The target was a putative Se/S carrier protein-like domain-containing protein from Mahella, possibly a single domain of it, with the sequence: MMDRVVVVRSRQQAFALENYLFSRGIKAAIASTPVGLGKGCSLSLWFYAKDTSLVASAIKALGIEIIGIYQKDNLNRWFKVSY

The starting design was a 65-residue minibinder with the sequence: NAYFLFGGMSEKEQIDLLLDYIEFSATEATINYLRAKRGLSKEEEEEVRRIGREIIQELKKELLN

The predicted pose of the binder on its target:
């Protein structure tokens, strides 16, 4: 299950990130940002925790400035993770 | 090839989001085509992005008002 999310600053960032990951065969989805992690109608990129280093590399390669990467725990709480 | 999960959006909100995605997709395709065909300067790339944004903003005004 996709249990990590990249909280981005714009819709265009989410589109660019998903497109980059797709071209490299890395599965990801664009969906609503979890409540409390971002501004209003924000989109986020959801992905599998195992791909975190690849996603971090994509963020750096695209030169985009994100809010953060977060992981859901067993209590449905979101925690910021290092990458 | 984006995967979208959009529960709870109104029709107008969905159109707004899809138009932003169309802007992104069309702009990137145009830039990639021009780079492959004849090369593209940074200034030309910025102009393609500006035109794409302008067109989509006009479409939003027509379709969402």
């Amino acid at each position: 299950m996709m249990d990590r999310v990249v909280v981005v600053r714009s819709r265009q960032q989410a589109f660019a990130l998903e497109n980059y990951l797709f071209s490299r065969g890395i599965k990801a989805a664009i969906a609503s940002t979890p409540v409390g992690l971002g501004k209003g109608c924000s989109l986020s990129l959801w992905f599998y925790a195992k791909d975190t280093s690849l996603v971090a590399s994509a963020i750096k390669a695209l030169g985009i400035e994100i809010i953060g990467i977060y992981q859901k725990d067993n209590l449905n709480r979101w925690f910021k993770v290092s990458y | 090839n984006a995967y979208f999960l959009f529960g709870g959006m109104s029709e107008k909100e969905q159109i707004d989001l899809l138009l932003d995605y169309i802007e992104f997709s069309a702009t990137e395709a145009t830039i990639n085509y021009l780079r492959a065909k004849r090369g593209l300067s940074k200034e030309e790339e910025e102009e393609v992005r500006r035109i794409g944004r302008e067109i989509i903003q006009e479409l939003k005004k027509e379709l969402l008002n």

The site on the target combined a helical face, bearing Arg11, Gln12, Phe15, Ala16 and Asn19, with a strand edge at Ala29 to Ala31 and the nearby Leu43. The binder's strand paired with that edge through backbone hydrogen bonds from its Tyr3 and Leu5 to target Ile30. Binder residues Phe4, Leu17, Tyr21 and Phe24 gathered around target Phe15, while Asp16 and Asp20, on the binder's first helix, formed salt bridges with target Arg11. Nothing was measured experimentally; all structures and binding effects were computational predictions. Each candidate was made from, and compared with, the best design so far, termed the parent.

The first candidate, Leu17→Glu/Phe24→Ile, likely made the binder far looser than the parent. Leu17 had rested against target Arg11, Phe15 and Leu43, and Phe24 against target Phe15, Ala16 and Asn19, but the candidate could not be placed reliably. A carboxylate in a largely nonpolar patch and the loss of an aromatic ring were both plausible causes.

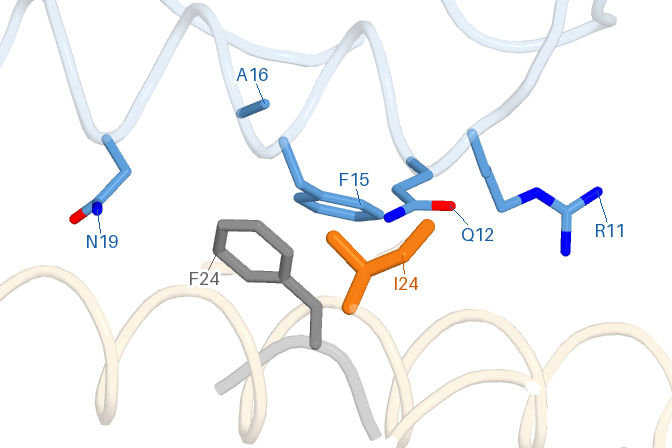
Phe24→Ile beside target Arg11, Gln12, Phe15, Ala16 and Asn19, with the old side chain gray, the new one orange and target residues blue. The close-ups each come from a single predicted structure, whose polar contacts are dashed; the text goes by what most predictions agree on, which may be fewer bonds.

Under Tyr3→Trp/Phe6→Leu/Glu23→Lys/Phe24→Leu, predicted binding was severely impaired, and no dependable complex emerged. In the parent, Phe6 had no consistent contact and Glu23 only grazed target Gln12. Suspicion therefore fell more on enlarging Tyr3, which lay against target Ala29, or on removing the Phe24 ring from the target helix, although neither change was isolated.

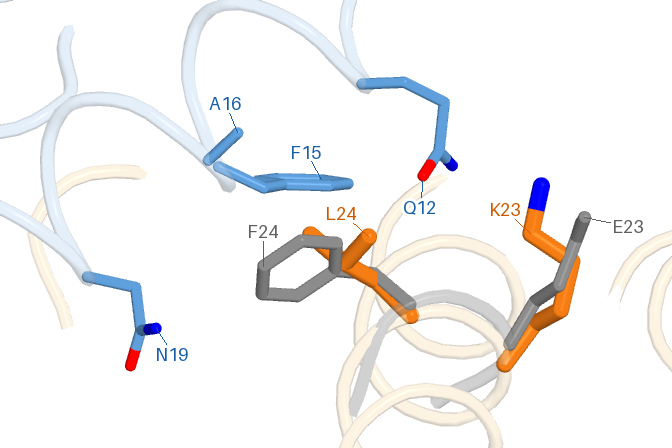
Phe24→Leu and Glu23→Lys, superimposed on the parent's pose, with target Gln12, Phe15, Ala16 and Asn19.

The Phe4→Leu/Leu5→Met/Asp16→Gly/Phe24→His variant was computed to be strongly affinity-reducing. It replaced two rings that had met target Phe15 and removed a salt bridge to target Arg11, leaving no credible binding mode. Glycine may also have destabilized the binder's helix, but these effects could not be separated.

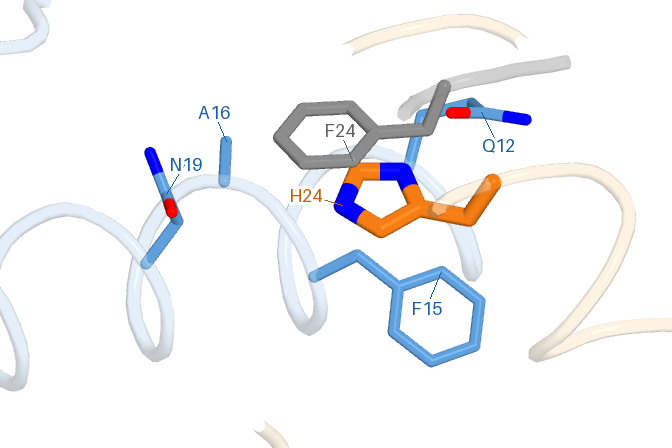
Phe24→His beside target Gln12, Phe15, Ala16 and Asn19.

With Leu17→Lys alone in place, the modelled binder fell far short of the parent. Leucine had sat among target Arg11, Phe15 and Leu43, whereas the lysine variant found no settled position. Its positive charge was probably costly to bury against nonpolar side chains, especially next to an arginine.

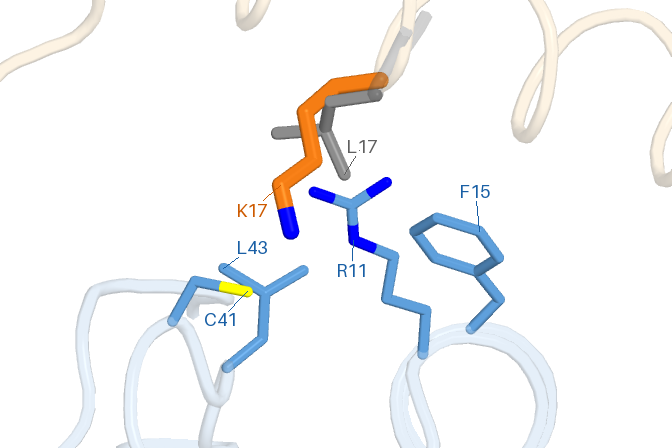
Leu17→Lys, superimposed on the parent's pose, with target Arg11, Phe15, Cys41 and Leu43.

Asp20→Arg was predicted to give a much looser binder. The aspartate had served several purposes, lying against target Arg11 and Phe15, pairing with the Arg11 charge and making a backbone hydrogen bond with target Gln12. No reliable complex was obtained with arginine, which presumably turned attraction into repulsion and crowded a position suited to a short side chain.

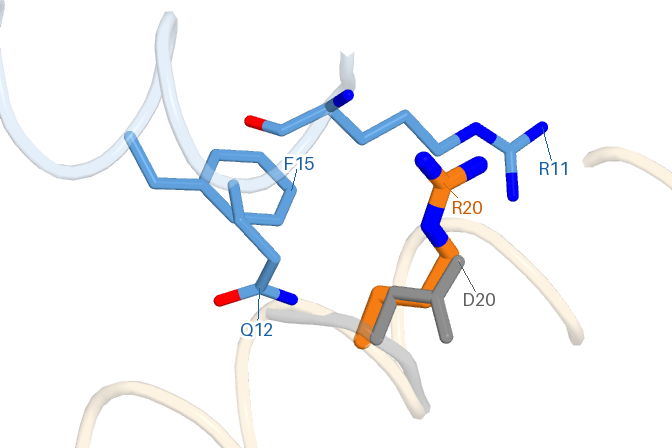
Asp20→Arg, overlaid on the parent's pose, with target Arg11, Gln12 and Phe15.

Under Leu5→Met, computed binding was essentially preserved. Methionine kept both the backbone hydrogen bond to target Ile30 and the contact with target Ala31, suggesting that this position worked mainly through its main chain. The change offered no clear gain, so the starting design remained the parent.

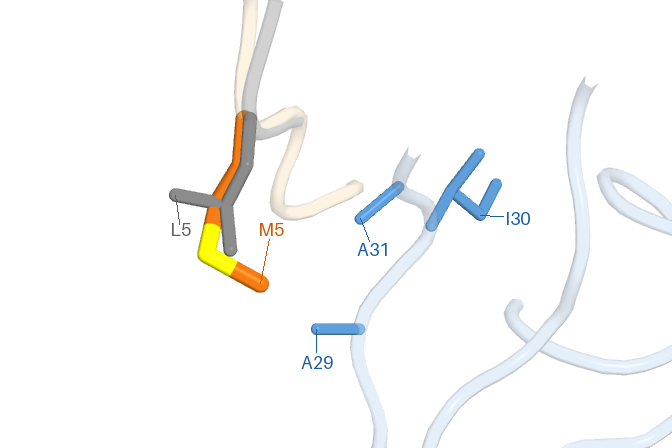
Leu5→Met beside target Ala29, Ile30 and Ala31.

The Leu17→Ile/Asp20→Ser pair was an affinity-reducing change in the prediction. The binder adopted a different pose, in which residue 17 left target Arg11, Phe15 and Leu43 for Ala29, and residue 20 left target Arg11, Gln12 and Phe15 for Ile30 and Leu43. Losing the Asp20 salt bridge may have freed the helix to move, though a contribution from isoleucine could not be excluded.

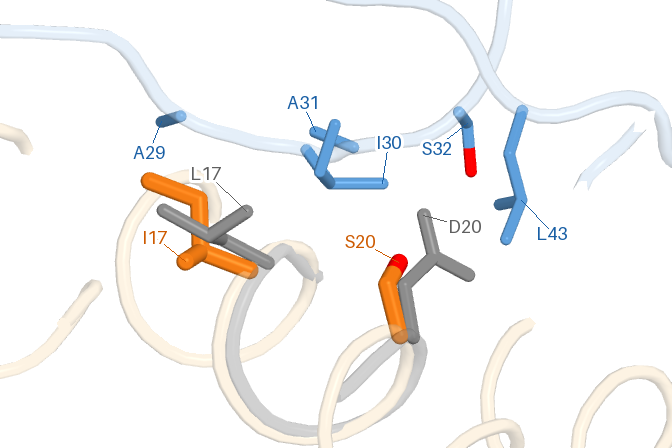
Asp20→Ser and Leu17→Ile, with the parent overlaid on the candidate's pose, beside target Ala29, Ile30, Ala31, Ser32 and Leu43.

Phe4→Ile/Leu5→Asp was expected to make the binder tighter than the parent. Ile4 still leaned on target Ile30 but no longer reached target Phe15, while Asp5 retained the backbone bond to target Ile30 and the contact with target Ala31. These contacts did not explain the gain. The preference of β-branched isoleucine for strands was one possibility, but neither change was tested alone. Both were carried forward in the new parent.

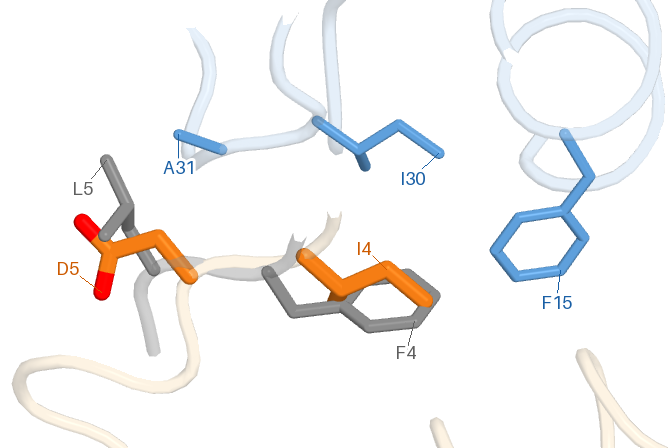
Leu5→Asp and Phe4→Ile beside target Phe15, Ile30 and Ala31.

Under Met9→Leu/Asp16→Gly/Leu17→Ala/Glu23→Leu, modelled binding was greatly impaired, and the binder's placement became uncertain. Met9 and Glu23 had only brushed target Leu43 and Gln12, respectively. The likelier costs were the lost salt bridge from Asp16 to target Arg11 and an alanine too small to fill the space beside target Leu43.

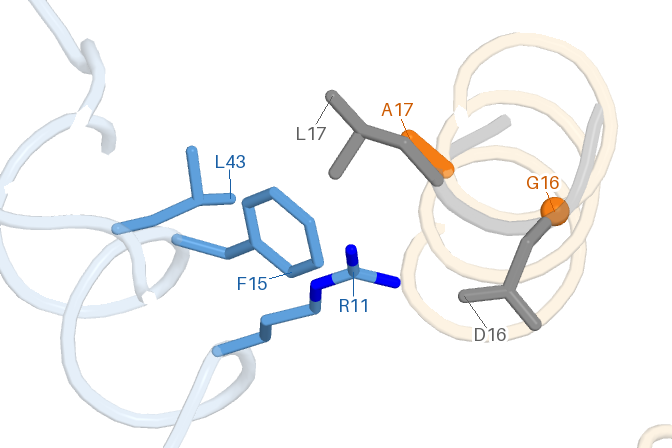
Leu17→Ala and Asp16→Gly, superimposed on the parent's pose, with target Arg11, Phe15 and Leu43.

Asp20→Pro was predicted to reduce affinity sharply, and yielded no trustworthy complex. Proline could not reproduce the aspartate's charge pairing with target Arg11. Lacking an amide hydrogen, it probably also distorted the binder's helix where it passed target Gln12 and Phe15.

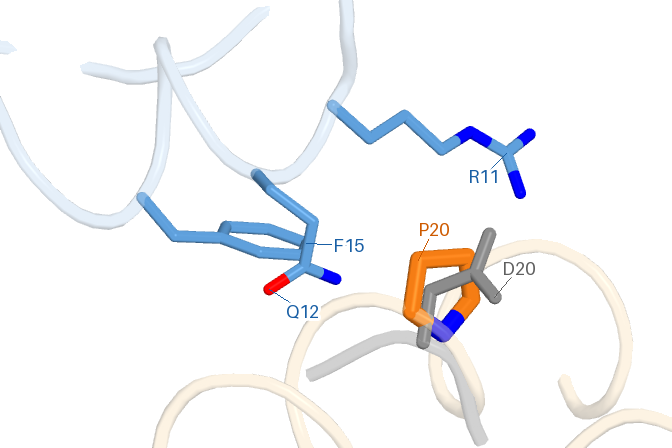
Asp20→Pro, overlaid on the parent's pose, with target Arg11, Gln12 and Phe15.

With Tyr3→Ser/Glu13→Asp/Asp16→Ser/Phe24→Leu in place, the binder was computed to underperform the parent by a wide margin. Its position on the target was unresolved. Serine could in principle have kept the backbone bond from residue 3 to target Ile30, and Glu13 had scarcely reached target Cys41. Removing both an acid from beside target Arg11 and a ring from beside target Phe15 seemed the more probable cause.

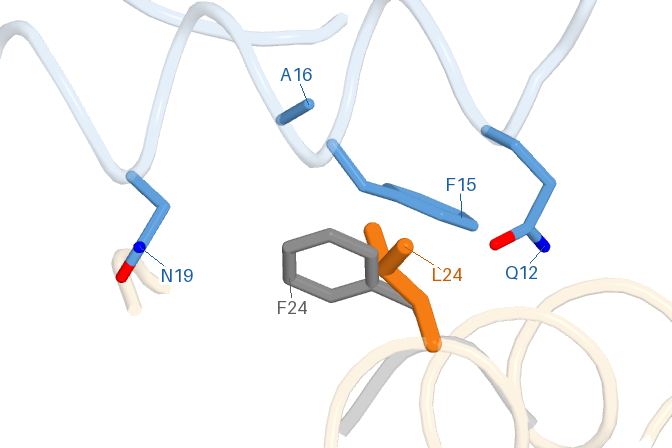
Phe24→Leu, superimposed on the parent's pose, with target Gln12, Phe15, Ala16 and Asn19.

Asp16→Tyr/Leu17→Met/Tyr21→Arg/Phe24→Ile made the binder far looser in the prediction, with no well-defined complex. Much of the binder's helical contact face changed at once: Asp16 had paired with target Arg11, and the other three residues had all touched target Phe15. Arginine at position 21 may additionally have put an unfavorable charge against that ring.

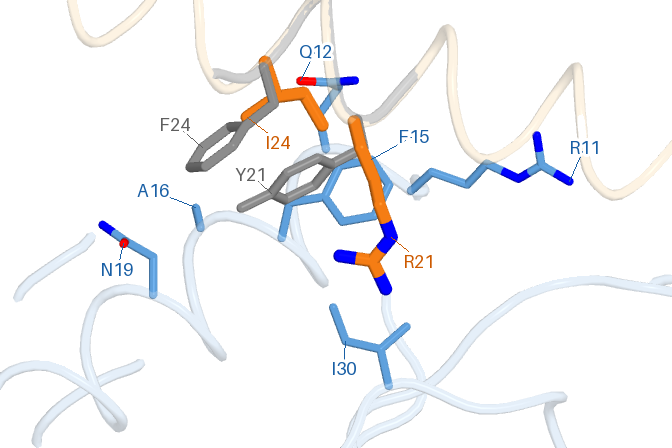
Phe24→Ile and Tyr21→Arg, overlaid on the parent's pose, with target Arg11, Gln12, Phe15, Ala16, Asn19 and Ile30.

Under Leu17→Arg/Asp20→Gly, predicted binding was heavily impaired. Both original residues had contacted target Arg11 and Phe15, and no convincing arrangement replaced theirs. The result agreed with the earlier single changes, since it combined a positive charge at binder position 17 with loss of the acid at position 20.

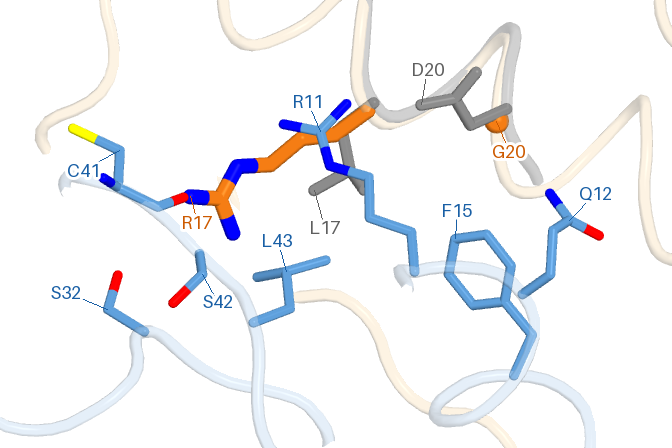
Leu17→Arg and Asp20→Gly, superimposed on the parent's pose, with target residues including Arg11, Gln12, Phe15 and Leu43.

The Gly7→Lys/Lys12→Arg/Ser25→Gln/Glu46→Lys variant was computed to be affinity-enhancing. None of the original residues had a persistent contact with the target. Afterwards, Lys7 lightly touched target Ser32 and Gln25 just reached target Asn19, while the binder's Arg12 and Lys46 still made no lasting contact. Such marginal additions hardly explained the gain, which may have come from within the binder, for example through the greater helix propensity of glutamine over serine. All four changes passed into the new parent.

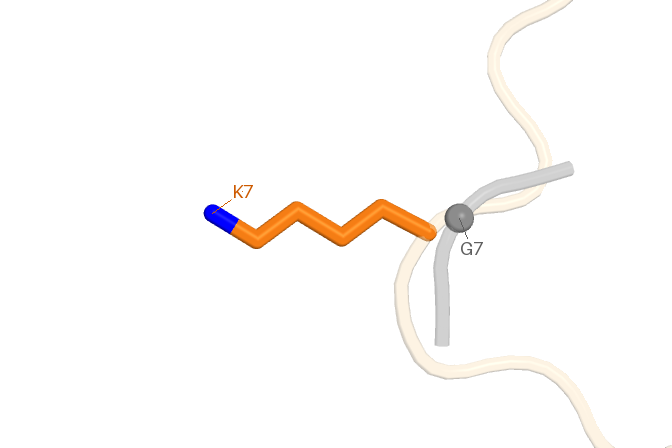
Gly7→Lys, with no target residue near enough to be drawn.

With Asn1→Trp/Ala2→Lys/Met9→Gln/Leu17→Met in place, the modelled binder fared far worse than the parent. Its first two residues lost their faint contacts around target Glu18 and Phe22, and residue 9 still skimmed target Ser32 but no longer Leu43. Met17 kept target Arg11 and Leu43 but lost Phe15, which also lost contact with the binder's unchanged Asp20. This suggested a subtle shift in the seating of the helix, though no single change could be held responsible.

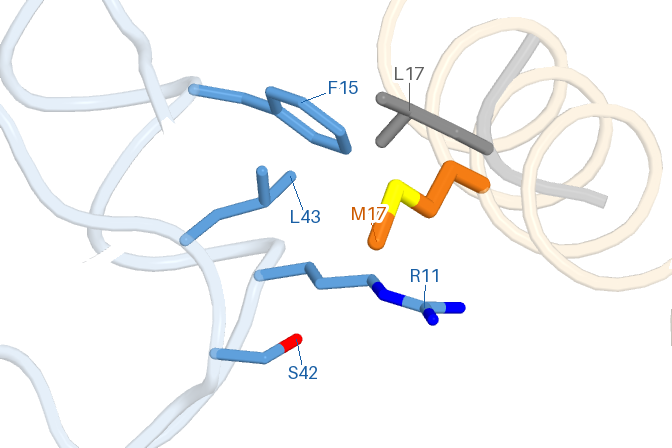
Leu17→Met beside target Arg11, Phe15, Ser42 and Leu43.

Tyr3→Lys/Ile4→Val/Lys7→His/Asp16→Glu was expected to loosen binding greatly, and the bound geometry was left uncertain. Tyr3 and Ile4 had covered target Ala29 and Ile30, whereas Lys7 had only a glancing contact with target Ser32. The replacements may have thinned the packing along the strand. Glutamate kept the charge at position 16, but its extra length may have fitted target Arg11 less well.

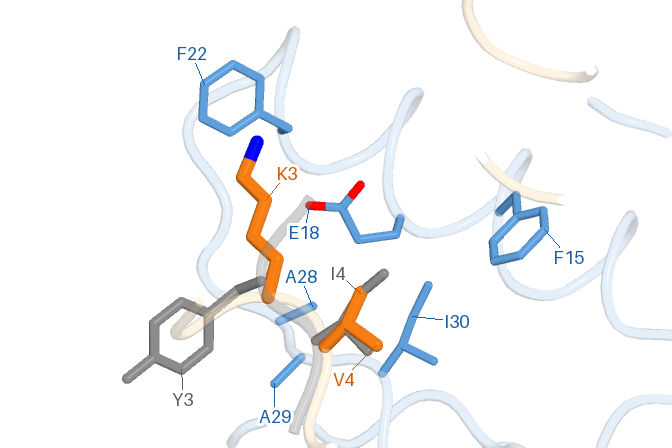
Tyr3→Lys and Ile4→Val beside target Phe15, Glu18, Phe22, Ala28, Ala29 and Ile30.

Under Asp16→Arg/Phe24→Ile, computed binding was severely impaired, and no reliable pose remained. A salt-bridge partner of target Arg11 had become a like charge, and the flat ring spanning target Phe15, Ala16 and Asn19 had become a smaller, branched group. Either could have accounted for the loss.

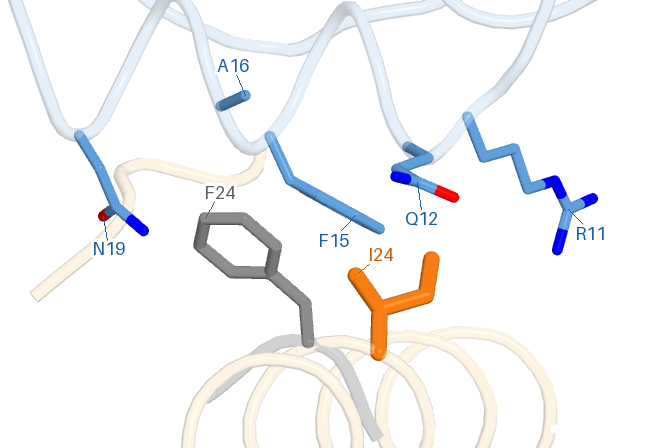
Phe24→Ile beside target Arg11, Gln12, Phe15, Ala16 and Asn19.

Leu17→Val was predicted to be an affinity-enhancing change. Leucine had touched target Arg11, Phe15 and Leu43, whereas valine touched only Leu43, so added contact was not the explanation. A compact nonpolar side chain may have covered Leu43 adequately while letting the binder's neighboring aspartates settle more easily against target Arg11. This candidate became the parent.

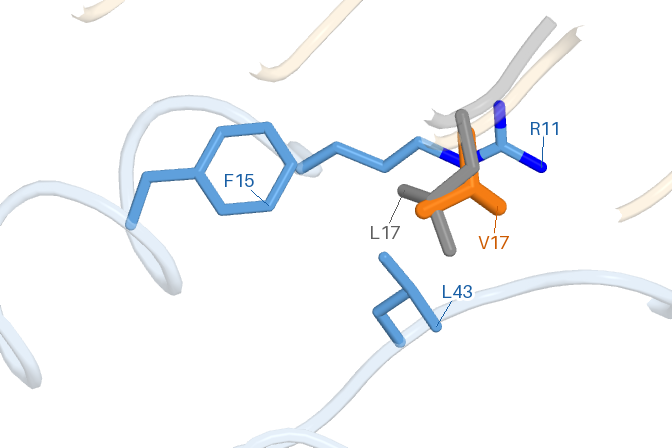
Leu17→Val beside target Arg11, Phe15 and Leu43.

With Glu13→Asp in place, the binder appeared to match the parent in predicted affinity. Both acids only grazed target Cys41, so shortening this peripheral side chain presumably mattered little. The change was not retained.

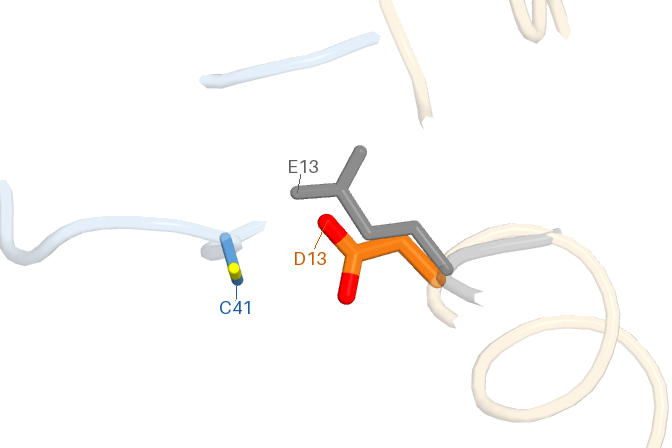
Glu13→Asp beside target Cys41.

The best design overall thus carried Phe4→Ile/Leu5→Asp/Gly7→Lys/Lys12→Arg/Leu17→Val/Ser25→Gln/Glu46→Lys. It had a confidently modelled interface and was predicted to bind far better than the starting design. Its sequence was: NAYIDFKGMSEREQIDVLLDYIEFQATEATINYLRAKRGLSKEEEKEVRRIGREIIQELKKELLN

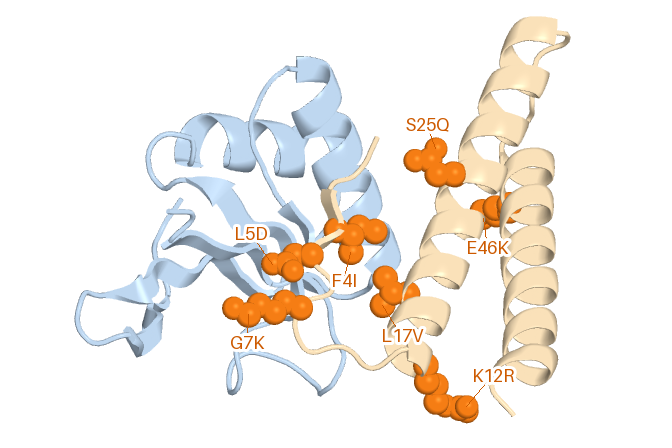
The whole final complex, with the target pale blue, the binder pale orange and side chains that differ from the start as orange spheres.

Taken together, the predictions favored a binder that engaged the target's strand edge and helical face at once. Binder positions 3 and 5 supplied backbone hydrogen bonds to target Ile30, with Tyr3 and Ile4 lying against target Ala29 and Ile30. Position 5 was permissive, accepting leucine, methionine or, alongside Ile4, aspartate. On the binder's helix, the favored arrangement had short acids at positions 16 and 20 facing target Arg11, a compact hydrophobic residue at 17 against target Leu43, and aromatic rings at 21 and 24 against target Phe15. Single changes supported Asp20 and Val17 directly, whereas the case for Tyr3, Asp16, Tyr21 and Phe24 rested on their contacts and on combined changes.

The predictions disfavored charge at binder position 17 and arginine or proline at 20, and every candidate that replaced Asp16, Asp20 or Phe24 fared worse. They did not simply reward more contact, since two of the gains involved smaller side chains that gave up touching target Phe15, and the other came from outside the core interface. What they favored was keeping the strand pairing, the two acids and the helical aromatics intact while refining the fit around them.